User: The target is the probable septum site-determining protein MinC from Prochlorococcus.

Target sequence: MSLNNLNKKENFISIQLLSENWAEELRLSIKGYQKGFIKINSGALPLTCKDINELKRICNGVGMEIISIESTNAESIVSASALGLNANLKLKDNVFTEVKSDFKDLSESKVNAALLFHKGTLRSGEVLEADEDILILGDVNPGATVLAGGNVMIWGRLLGIAHAGKYGNNQAKITALQLRPVQLRIANKIARGPKEKPELGLAEEATIQEEVIVIKPARTT

Starting minibinder: NLEEKFRKAFKENRGNVKEAIDEFEDLSSSELRKFFDFLMENMPEFMKGELEELEEEEEEEEEEEEE

The two are predicted to dock like this:
């Protein structure tokens, strides 16, 4: 038996619902996934229990289970909690809290996915895995592997393996000072190292465009 | 302002990014992304110290070879 058959992990994805047409957005976003878990960020959408049940039904229809909902709307949190989901209320821009000294009240930060921060170089044989975005200050050496549910951001060289959007997020990207990897993966797409020599002093970004991985200079201007 | 604080920390640490980030505790995910964006926008400044170190290494090698 090949280990490839056992390498199938439960998918873990994060979805941000943006509009009143969230059901169709959700269906399109999870199309093609097989099994796993999903974290929903519903923003300010006022979801009722009926809406939360529809969310669950859509996700279960493709084999995805909702593990948590994040929202700035208290009604949505009550609805999700009433249905037994882990629900996290995010403060929008209200600075009147008991812990006002820790800067958690920045409004931009409340709509972003969680992030794993790692300071240091990953050496051969090391694997850094998270269900969120990963930010690394350091290199990813040959023989090291980075697996993120979201984006991979590297202040350093990627010389090993990186997989962004490991649960199938086609919008994930990989950014580094140099992309010289053994293998790049974004969602279900695979690429080997860059087709062209990297330019000195320019950061690079890999994204999916038209179903293939494309590497471009990251915008620094 | 956060960008100003990042720039000050970078200067105080002579461009050492890993030491500069240590001046901040409990950065949120959004703030960490802003820090990364700040690094990317100012990448030529951050590369300057590496060039100086490379020049010093070349000078040391030349001195050793002449002996």
């Amino acid at each position: 038996m090949s280990l490839n058959n056992l390498n199938k992990k439960e998918n873990f994805i994060s979805i941000q619902l943006l509009s009143e047409n969230w059901a169709e957005e959700l269906r399109l976003s999870i199309k093609g996934y097989q099994k796993g878990f999903i974290k929903i960020n519903s923003g300010a959408l006022p979801l009722t229990c009926k809406d939360i049940n529809e969310l669950k039904r859509i996700c279960n229809g493709v084999g995805m289970e909702i593990i948590s909902i994040e929202s700035t709307n208290a009604e949505s949190i009550v609805s999700a909690s009433a249905l037994g989901l882990n629900a996290n209320l995010k403060l929008k821009d209200n600075v009147f809290t008991e812990v006002k000294s820790d800067f958690k009240d920045l409004s931009e930060s409340k709509v972003n996915a969680a992030l794993l921060f790692h300071k240091g170089t990953l050496r051969s044989g090391e694997v850094l895995e998270a269900d969120e975005d990963i930010l690394i200050l350091g290199d990813v050496n040959p023989g090291a592997t980075v697996l993120a549910g979201g984006n991979v951001m590297i202040w350093g060289r990627l010389l090993g393996i990186a997989h962004a959007g490991k649960y199938g997020n086609n919008q994930a990207k990989i950014t580094a000072l140099q992309l010289r990897p053994v293998q790049l993966r974004i969602a279900n797409k695979i690429a080997r190292g860059p087709k062209e020599k990297p330019e000195l002093g320019l950061a690079e970004e890999a994204t999916i465009q038209e179903e293939v991985i494309v590497i471009k200079p990251a915008r620094t201007t | 302002n956060l960008e100003e604080k990042f720039r000050k920390a970078f200067k105080e640490n002579r461009g050492n990014v890993k030491e500069a980030i240590d001046e901040f505790e409990d950065l949120s995910s959004s703030e960490l992304r802003k820090f990364f964006d700040f690094l990317m926008e100012n990448m030529p400044e951050f590369m300057k110290g590496e060039l100086e170190e490379l020049e010093e290494e070349e000078e040391e090698e030349e001195e050793e070879e002449e002996e």

Reply: Every structure and outcome here is a computed prediction, not a laboratory measurement.

User: How does Asp26Tyr + Leu32Phe affect the binder's recognition of the target?

Reply: Predicted recognition suffers. Binder Leu32 rests against target Leu115, Phe117 and Leu135, while Asp26 has no stable contact. The candidate cannot be placed confidently, so crowding by the larger phenylalanine is only a guess. The start remains the working design.

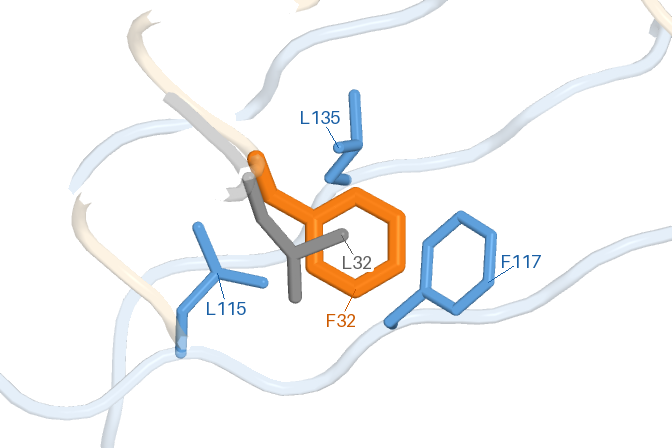
Leu32Phe, overlaid on the earlier pose, with the old side chain gray, the new one orange, and target Leu115, Phe117 and Leu135 blue. These views use one predicted model apiece and draw its polar contacts as dashes; a bond that most other predictions lack is treated as absent in the text.

User: Is Phe10Leu + Met40Leu a stronger binder than the working design, or a weaker one?

Reply: A stronger one, as modelled. Binder Met40 lies against target Trp155 and Ala203, whereas Leu40 meets target Thr175, where a shorter, branched chain may fit better. Binder Phe46 loses its contact with Trp155. Position 10 stays off the interface, but its contribution cannot be separated out. Both mutations carry forward.

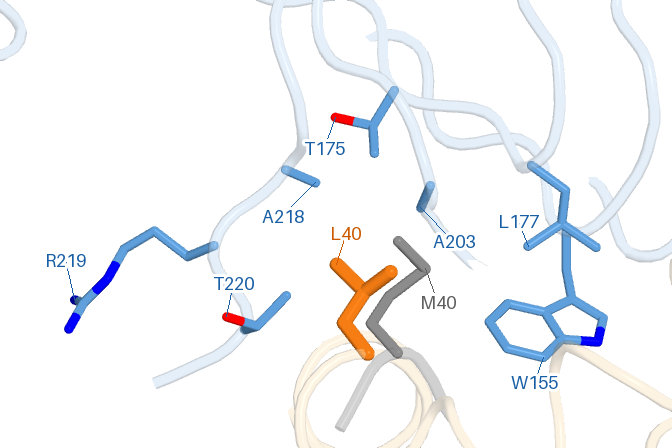
Met40Leu with target Trp155, Thr175 and Ala203.

User: What affinity change is expected for Val17Ala + Ser29Ala?

Reply: An increase is expected. Binder Ser29 hydrogen-bonds to the backbone of target Ala114 and Leu115; Ala29 instead nestles against both and Ala113, a nonpolar stretch that plausibly suits a methyl group. Binder Val17 packs against target Leu137 and Trp155, which Ala17 only grazes. Either mutation could be responsible, and both are kept.

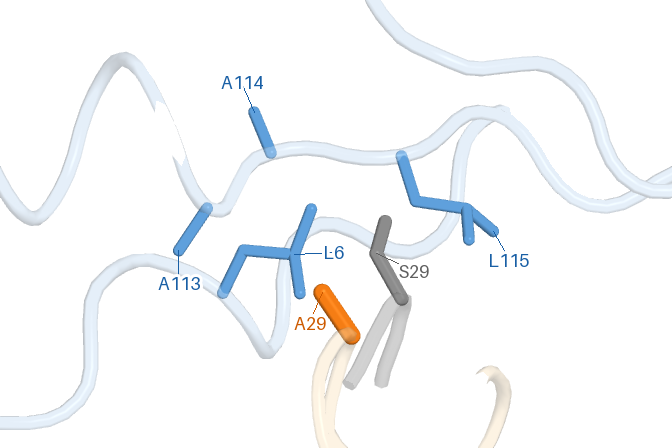
Ser29Ala beside target Ala113, Ala114 and Leu115, with the old binder overlaid on the new pose.

User: Met43Asn + Pro44Arg would impair recognition. True?

Reply: Not true; recognition is predicted to improve. Binder Met43 sits against target Trp155, Leu202 and Ala203, while Asn43 merely brushes these and Gly201. Binder Pro44 has no lasting contact, and Arg44 skims Gly201 and Leu202. The pose shifts, bringing binder Met47 onto Gly201. Such light contacts explain little, though removing a proline may relax the third helix. Both mutations join the working design.

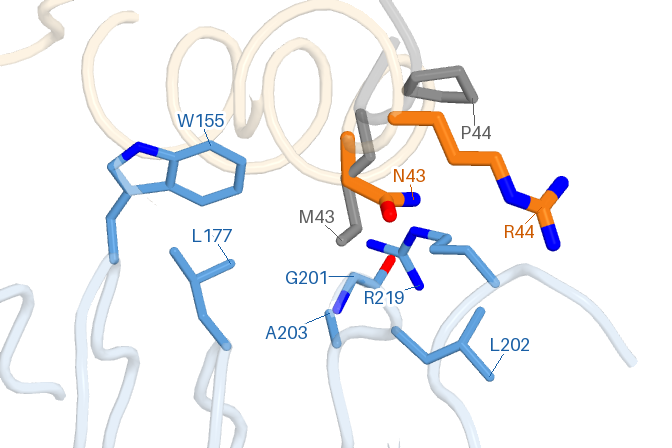
Met43Asn + Pro44Arg near target Trp155, Gly201, Leu202 and Ala203.

User: Is Lys18Ile + Met47Tyr + Glu50Gln a gain or a loss for binding?

Reply: A predicted gain. Binder Ile18 keeps the lysine's packing against target Lys119 and Leu137. Binder Tyr47 retains the methionine's contacts with target Leu177 and Gly201, trades Trp155 for Leu202, and hydrogen-bonds to Gln178. Binder Glu50 hardly reaches target Trp155 and Leu177, but Gln50 packs against both and hydrogen-bonds to the tryptophan. Neutral side chains that both pack and bond seem to suit this partly nonpolar patch.

The pose shifts too: binder Asn43 bonds to the target's Ala203 backbone, binder Ile21 reaches Lys119, and binder Arg44 settles on Leu202, while binder Leu54 and Glu57 let go of target Arg157. All three mutations carry forward, with none singled out for credit.

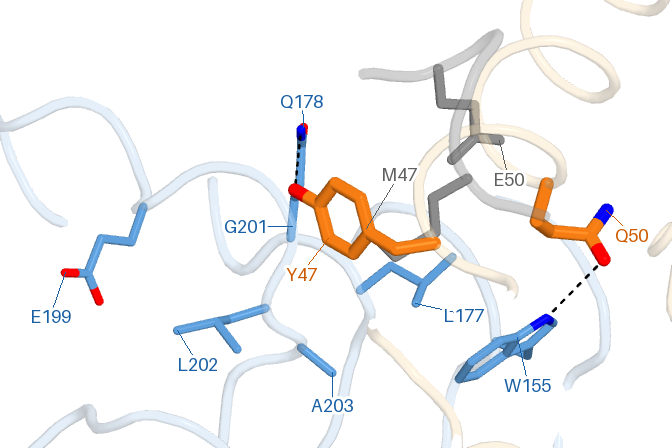
Met47Tyr + Glu50Gln among target Trp155, Leu177, Gln178 and Leu202.

User: What does Asp37Arg + Glu67Asn do to recognition?

Reply: Recognition suffers in the prediction. Neither original residue holds the target; binder Arg37 just grazes target Thr220, and binder Asn67 remains free. The contacts don't explain the decline, and both mutations are dropped.

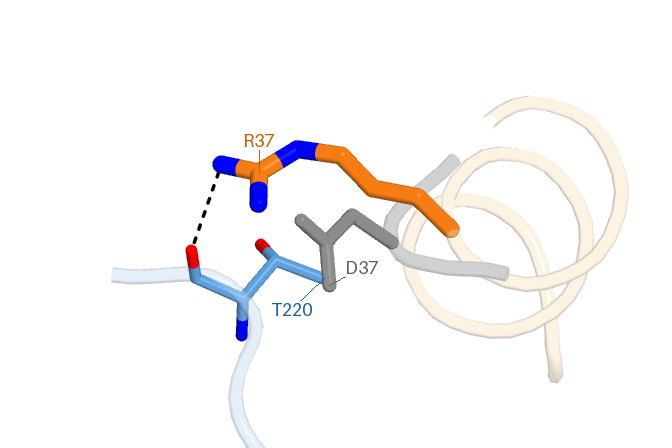
Asp37Arg near target Thr220.

User: Which better describes Arg33Ser + Leu51Met, stronger or weaker?

Reply: Neither; it is predicted to bind about equally. Binder Arg33 forms a salt bridge with target Asp133, bonds to the Ala114 backbone and leans on Leu115, whereas Ser33 only brushes Leu115. Binder Met51 matches the leucine's contacts with target Arg157, Leu177 and Gln178, and binder Ile21 loses target Lys119. The arginine looks dispensable, unless methionine compensates. The working design stands.

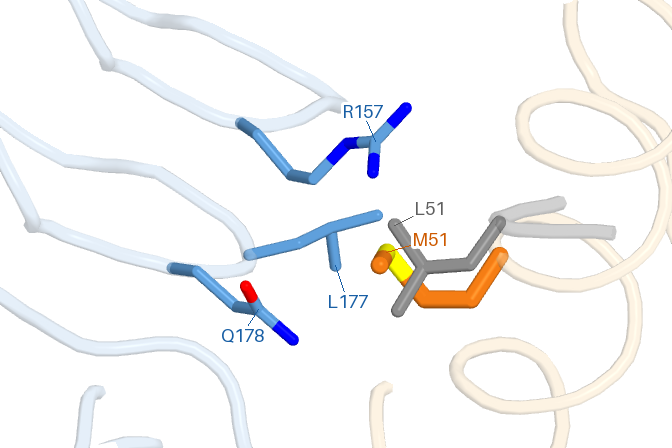
Leu51Met with target Arg157, Leu177 and Gln178.

User: How is affinity expected to change with Asn1Ser + Glu41Gln + Gly49Ala?

Reply: No change to speak of is predicted. None of these binder positions steadily engages the target before or after, which probably explains it. The mutations are not kept.

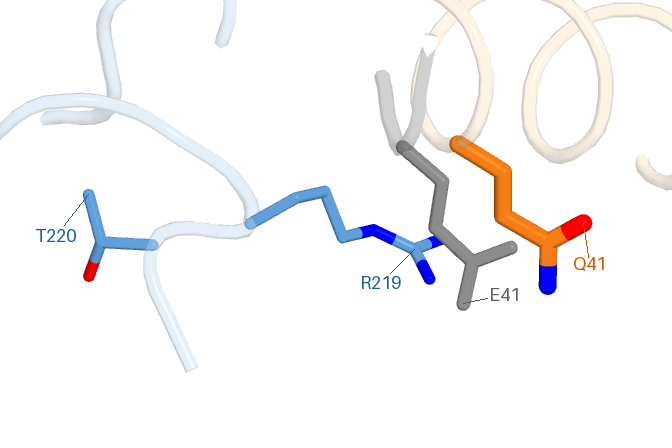
Glu41Gln with target Arg219 and Thr220.

User: True or false: Phe36Leu + Glu55Gln would impair recognition?

Reply: True, according to the prediction. Binder Phe36 spans target Leu135, Met153, Ile154, Trp155 and Thr175, but Leu36 reaches only Leu135 and Met153. Binder position 55 skims target Arg157 either way. Although binder Ala17 gains packing against target Leu137, binder Ile21, Ala29 and Leu40 lose target Lys119, Leu115 and Thr175, respectively. These largely hydrophobic strands probably favor the broad ring. The candidate is set aside.

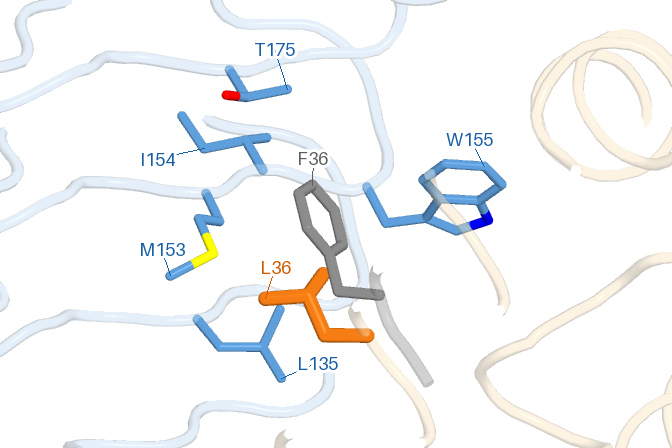
Phe36Leu with target Leu135, Met153, Ile154, Trp155 and Thr175.

User: Does binding gain or lose from Ala17Gly + Ile18Val?

Reply: A large loss is predicted, so neither is kept. The contacts hardly change: binder position 17 still grazes target Leu137 and Trp155, and position 18 still packs against target Lys119 and Leu137. Glycine may destabilize the second helix, but its effect is not isolated.

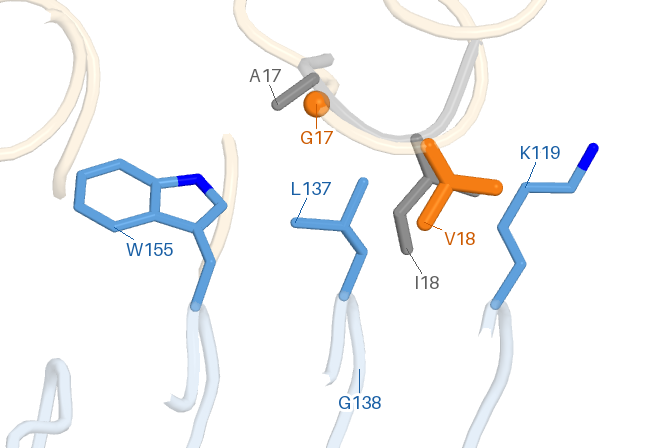
Ala17Gly + Ile18Val near target Lys119, Leu137 and Trp155.

User: What is the effect of Ser28Gln + Arg44Ile on recognition?

Reply: Modelled recognition suffers. Binder position 28 has no stable contact in either form, and Ile44 meets target Leu202 as arginine does. Binder Ile21 loses target Lys119, but that also happens harmlessly with Arg33Ser + Leu51Met, so the cause is unclear. The working design is unchanged.

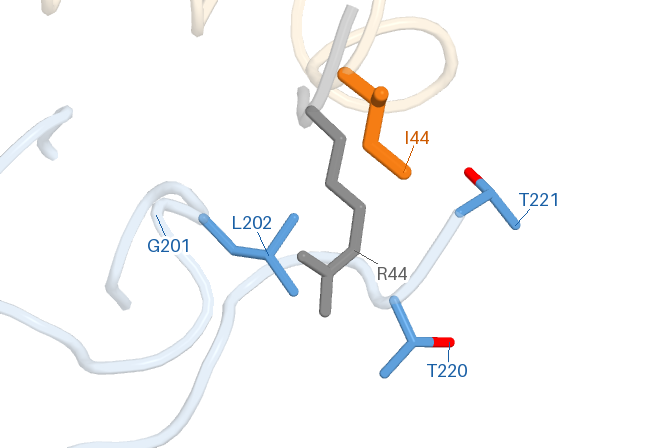
Arg44Ile beside target Gly201 and Leu202.

User: Does Glu55Phe + Glu65Ala make a stronger or a weaker binder?

Reply: A weaker one, by prediction. Binder Glu55 lightly touches target Arg157, whereas Phe55 lies on target Leu200; position 65 stays uninvolved. Binder Glu61 loses its salt bridge with target Arg123, and binder Ile21 and Arg44 lose target Lys119 and Leu202, respectively. Removing negative charge near these target arginines may cost more than the ring adds. Neither mutation is retained.

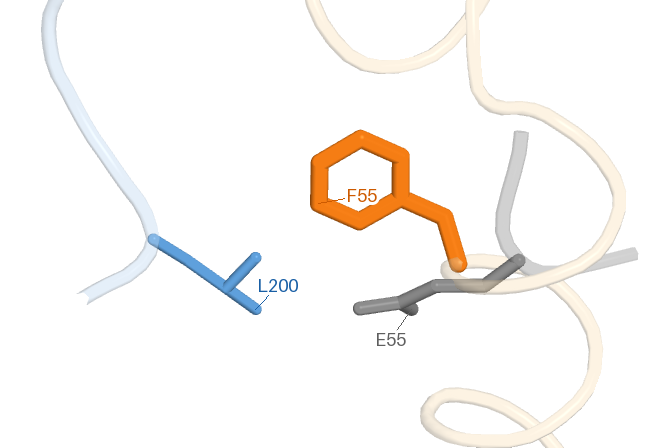
Glu55Phe by target Leu200, with the old binder overlaid on the new pose.

User: What is the expected affinity change for Leu32Ala + Leu40Ala + Glu61Met?

Reply: A large decrease is expected. In the working design, binder Leu32 covers target Leu115 and Phe117, binder Leu40 meets target Thr175, and binder Glu61 pairs with target Arg123. No reliable placement emerges for the candidate. Trimming both leucines and removing the charge plausibly undermines several anchors at once, and it is discarded.

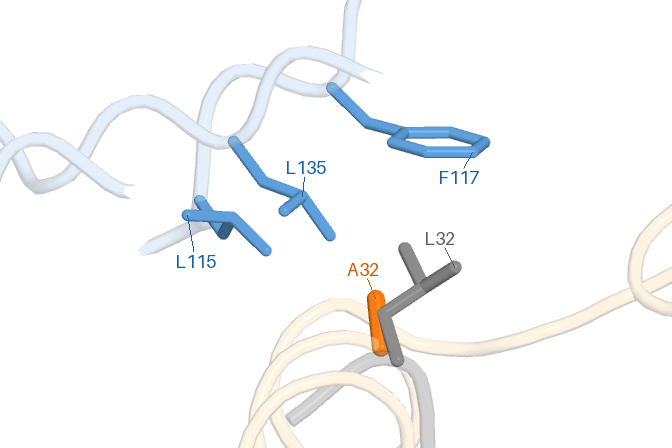
Leu32Ala with target Leu115, Phe117 and Leu135.

User: Arg14Gly + Leu40Lys + Asn43His would impair recognition. Is that true?

Reply: True; predicted recognition is severely impaired. Binder Lys40 swaps the leucine's packing against target Thr175 for a salt bridge with Glu205. Binder His43 keeps target Trp155 and Ala203 and adds Leu202, but lacks the asparagine's backbone bond. Position 14 remains unengaged. Binder Tyr47 gains target Ala203 and a bond to the Leu177 backbone, yet binder Ile21 loses target Phe117 and Lys119, and binder Phe36 loses target Ile154. The new polar contacts apparently cannot repay the disturbed packing. The working design stays.

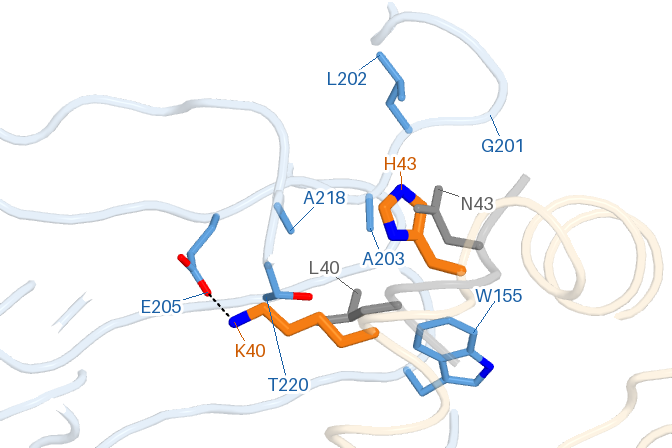
Leu40Lys + Asn43His among target Trp155, Leu202, Ala203 and Glu205.

User: Would you call Ile18Val + Gln50Phe a gain or a loss?

Reply: A loss in computed binding. Binder Val18 keeps the isoleucine's contacts with target Lys119 and Leu137. Binder Phe50 retains target Leu177 but gives up the glutamine's packing and hydrogen bond with Trp155. Binder Asn43 also loses its backbone bond, and binder Ile21 and Arg44 slip off target Lys119 and Leu202. The missing amide may matter, though Ile18Val appears in two losing candidates and could contribute. Neither mutation is adopted.

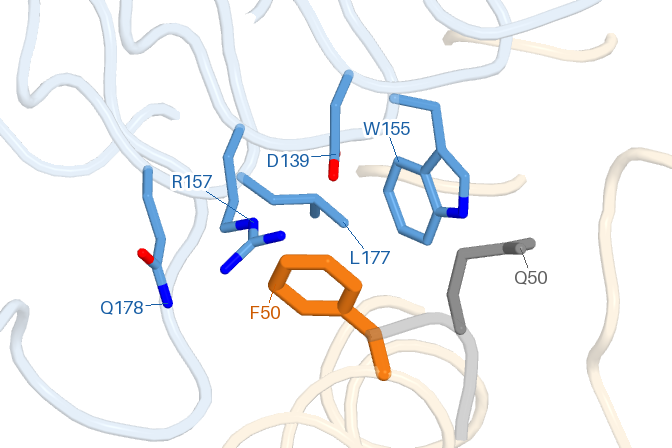
Gln50Phe near target Trp155 and Leu177.

User: Which design is best overall?

Reply: The one carrying Phe10Leu + Val17Ala + Lys18Ile + Ser29Ala + Met40Leu + Met43Asn + Pro44Arg + Met47Tyr + Glu50Gln. It is predicted to bind far better than the start, with a confidently modelled interface.

Final sequence: NLEEKFRKALKENRGNAIEAIDEFEDLSASELRKFFDFLLENNREFYKGQLEELEEEEEEEEEEEEE

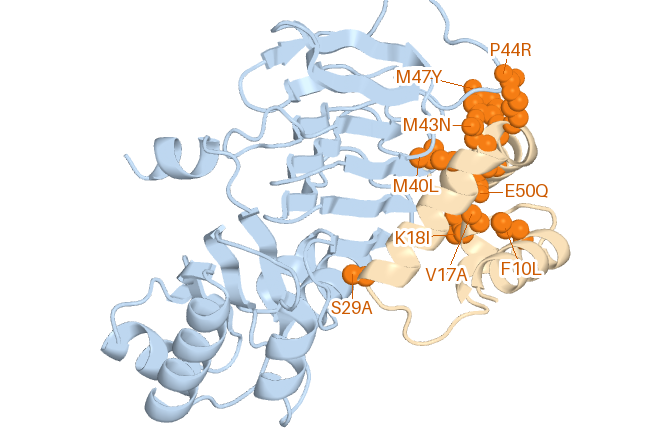
The final complex, with the target pale blue, the binder pale orange, and side chains that differ from the start as orange spheres.

User: What does this target want from a binder?

Reply: The predictions favor a hydrophobic core over the target's strands: an aromatic ring at binder position 36 reaching from target Leu135 to Trp155 and Thr175, supported by binder Ile21 and leucines at 32, 39 and 40. Isoleucine at 18 and alanines at 17 and 29 fit alongside.

Next to that core, they favor neutral side chains that pack and hydrogen-bond: binder Asn43, Tyr47 and Gln50, bonding to the target's Ala203 backbone, Gln178 and Trp155, respectively. At the edges, binder Asp22, Glu58 and Glu61 pair with target Lys119, Arg157 and Arg123.

They disfavor shrinking the core residues, charging position 40, putting glycine at 17, or replacing the amides at 43 and 50 with rings. Because the mutations come in groups, each single-position preference remains an inference.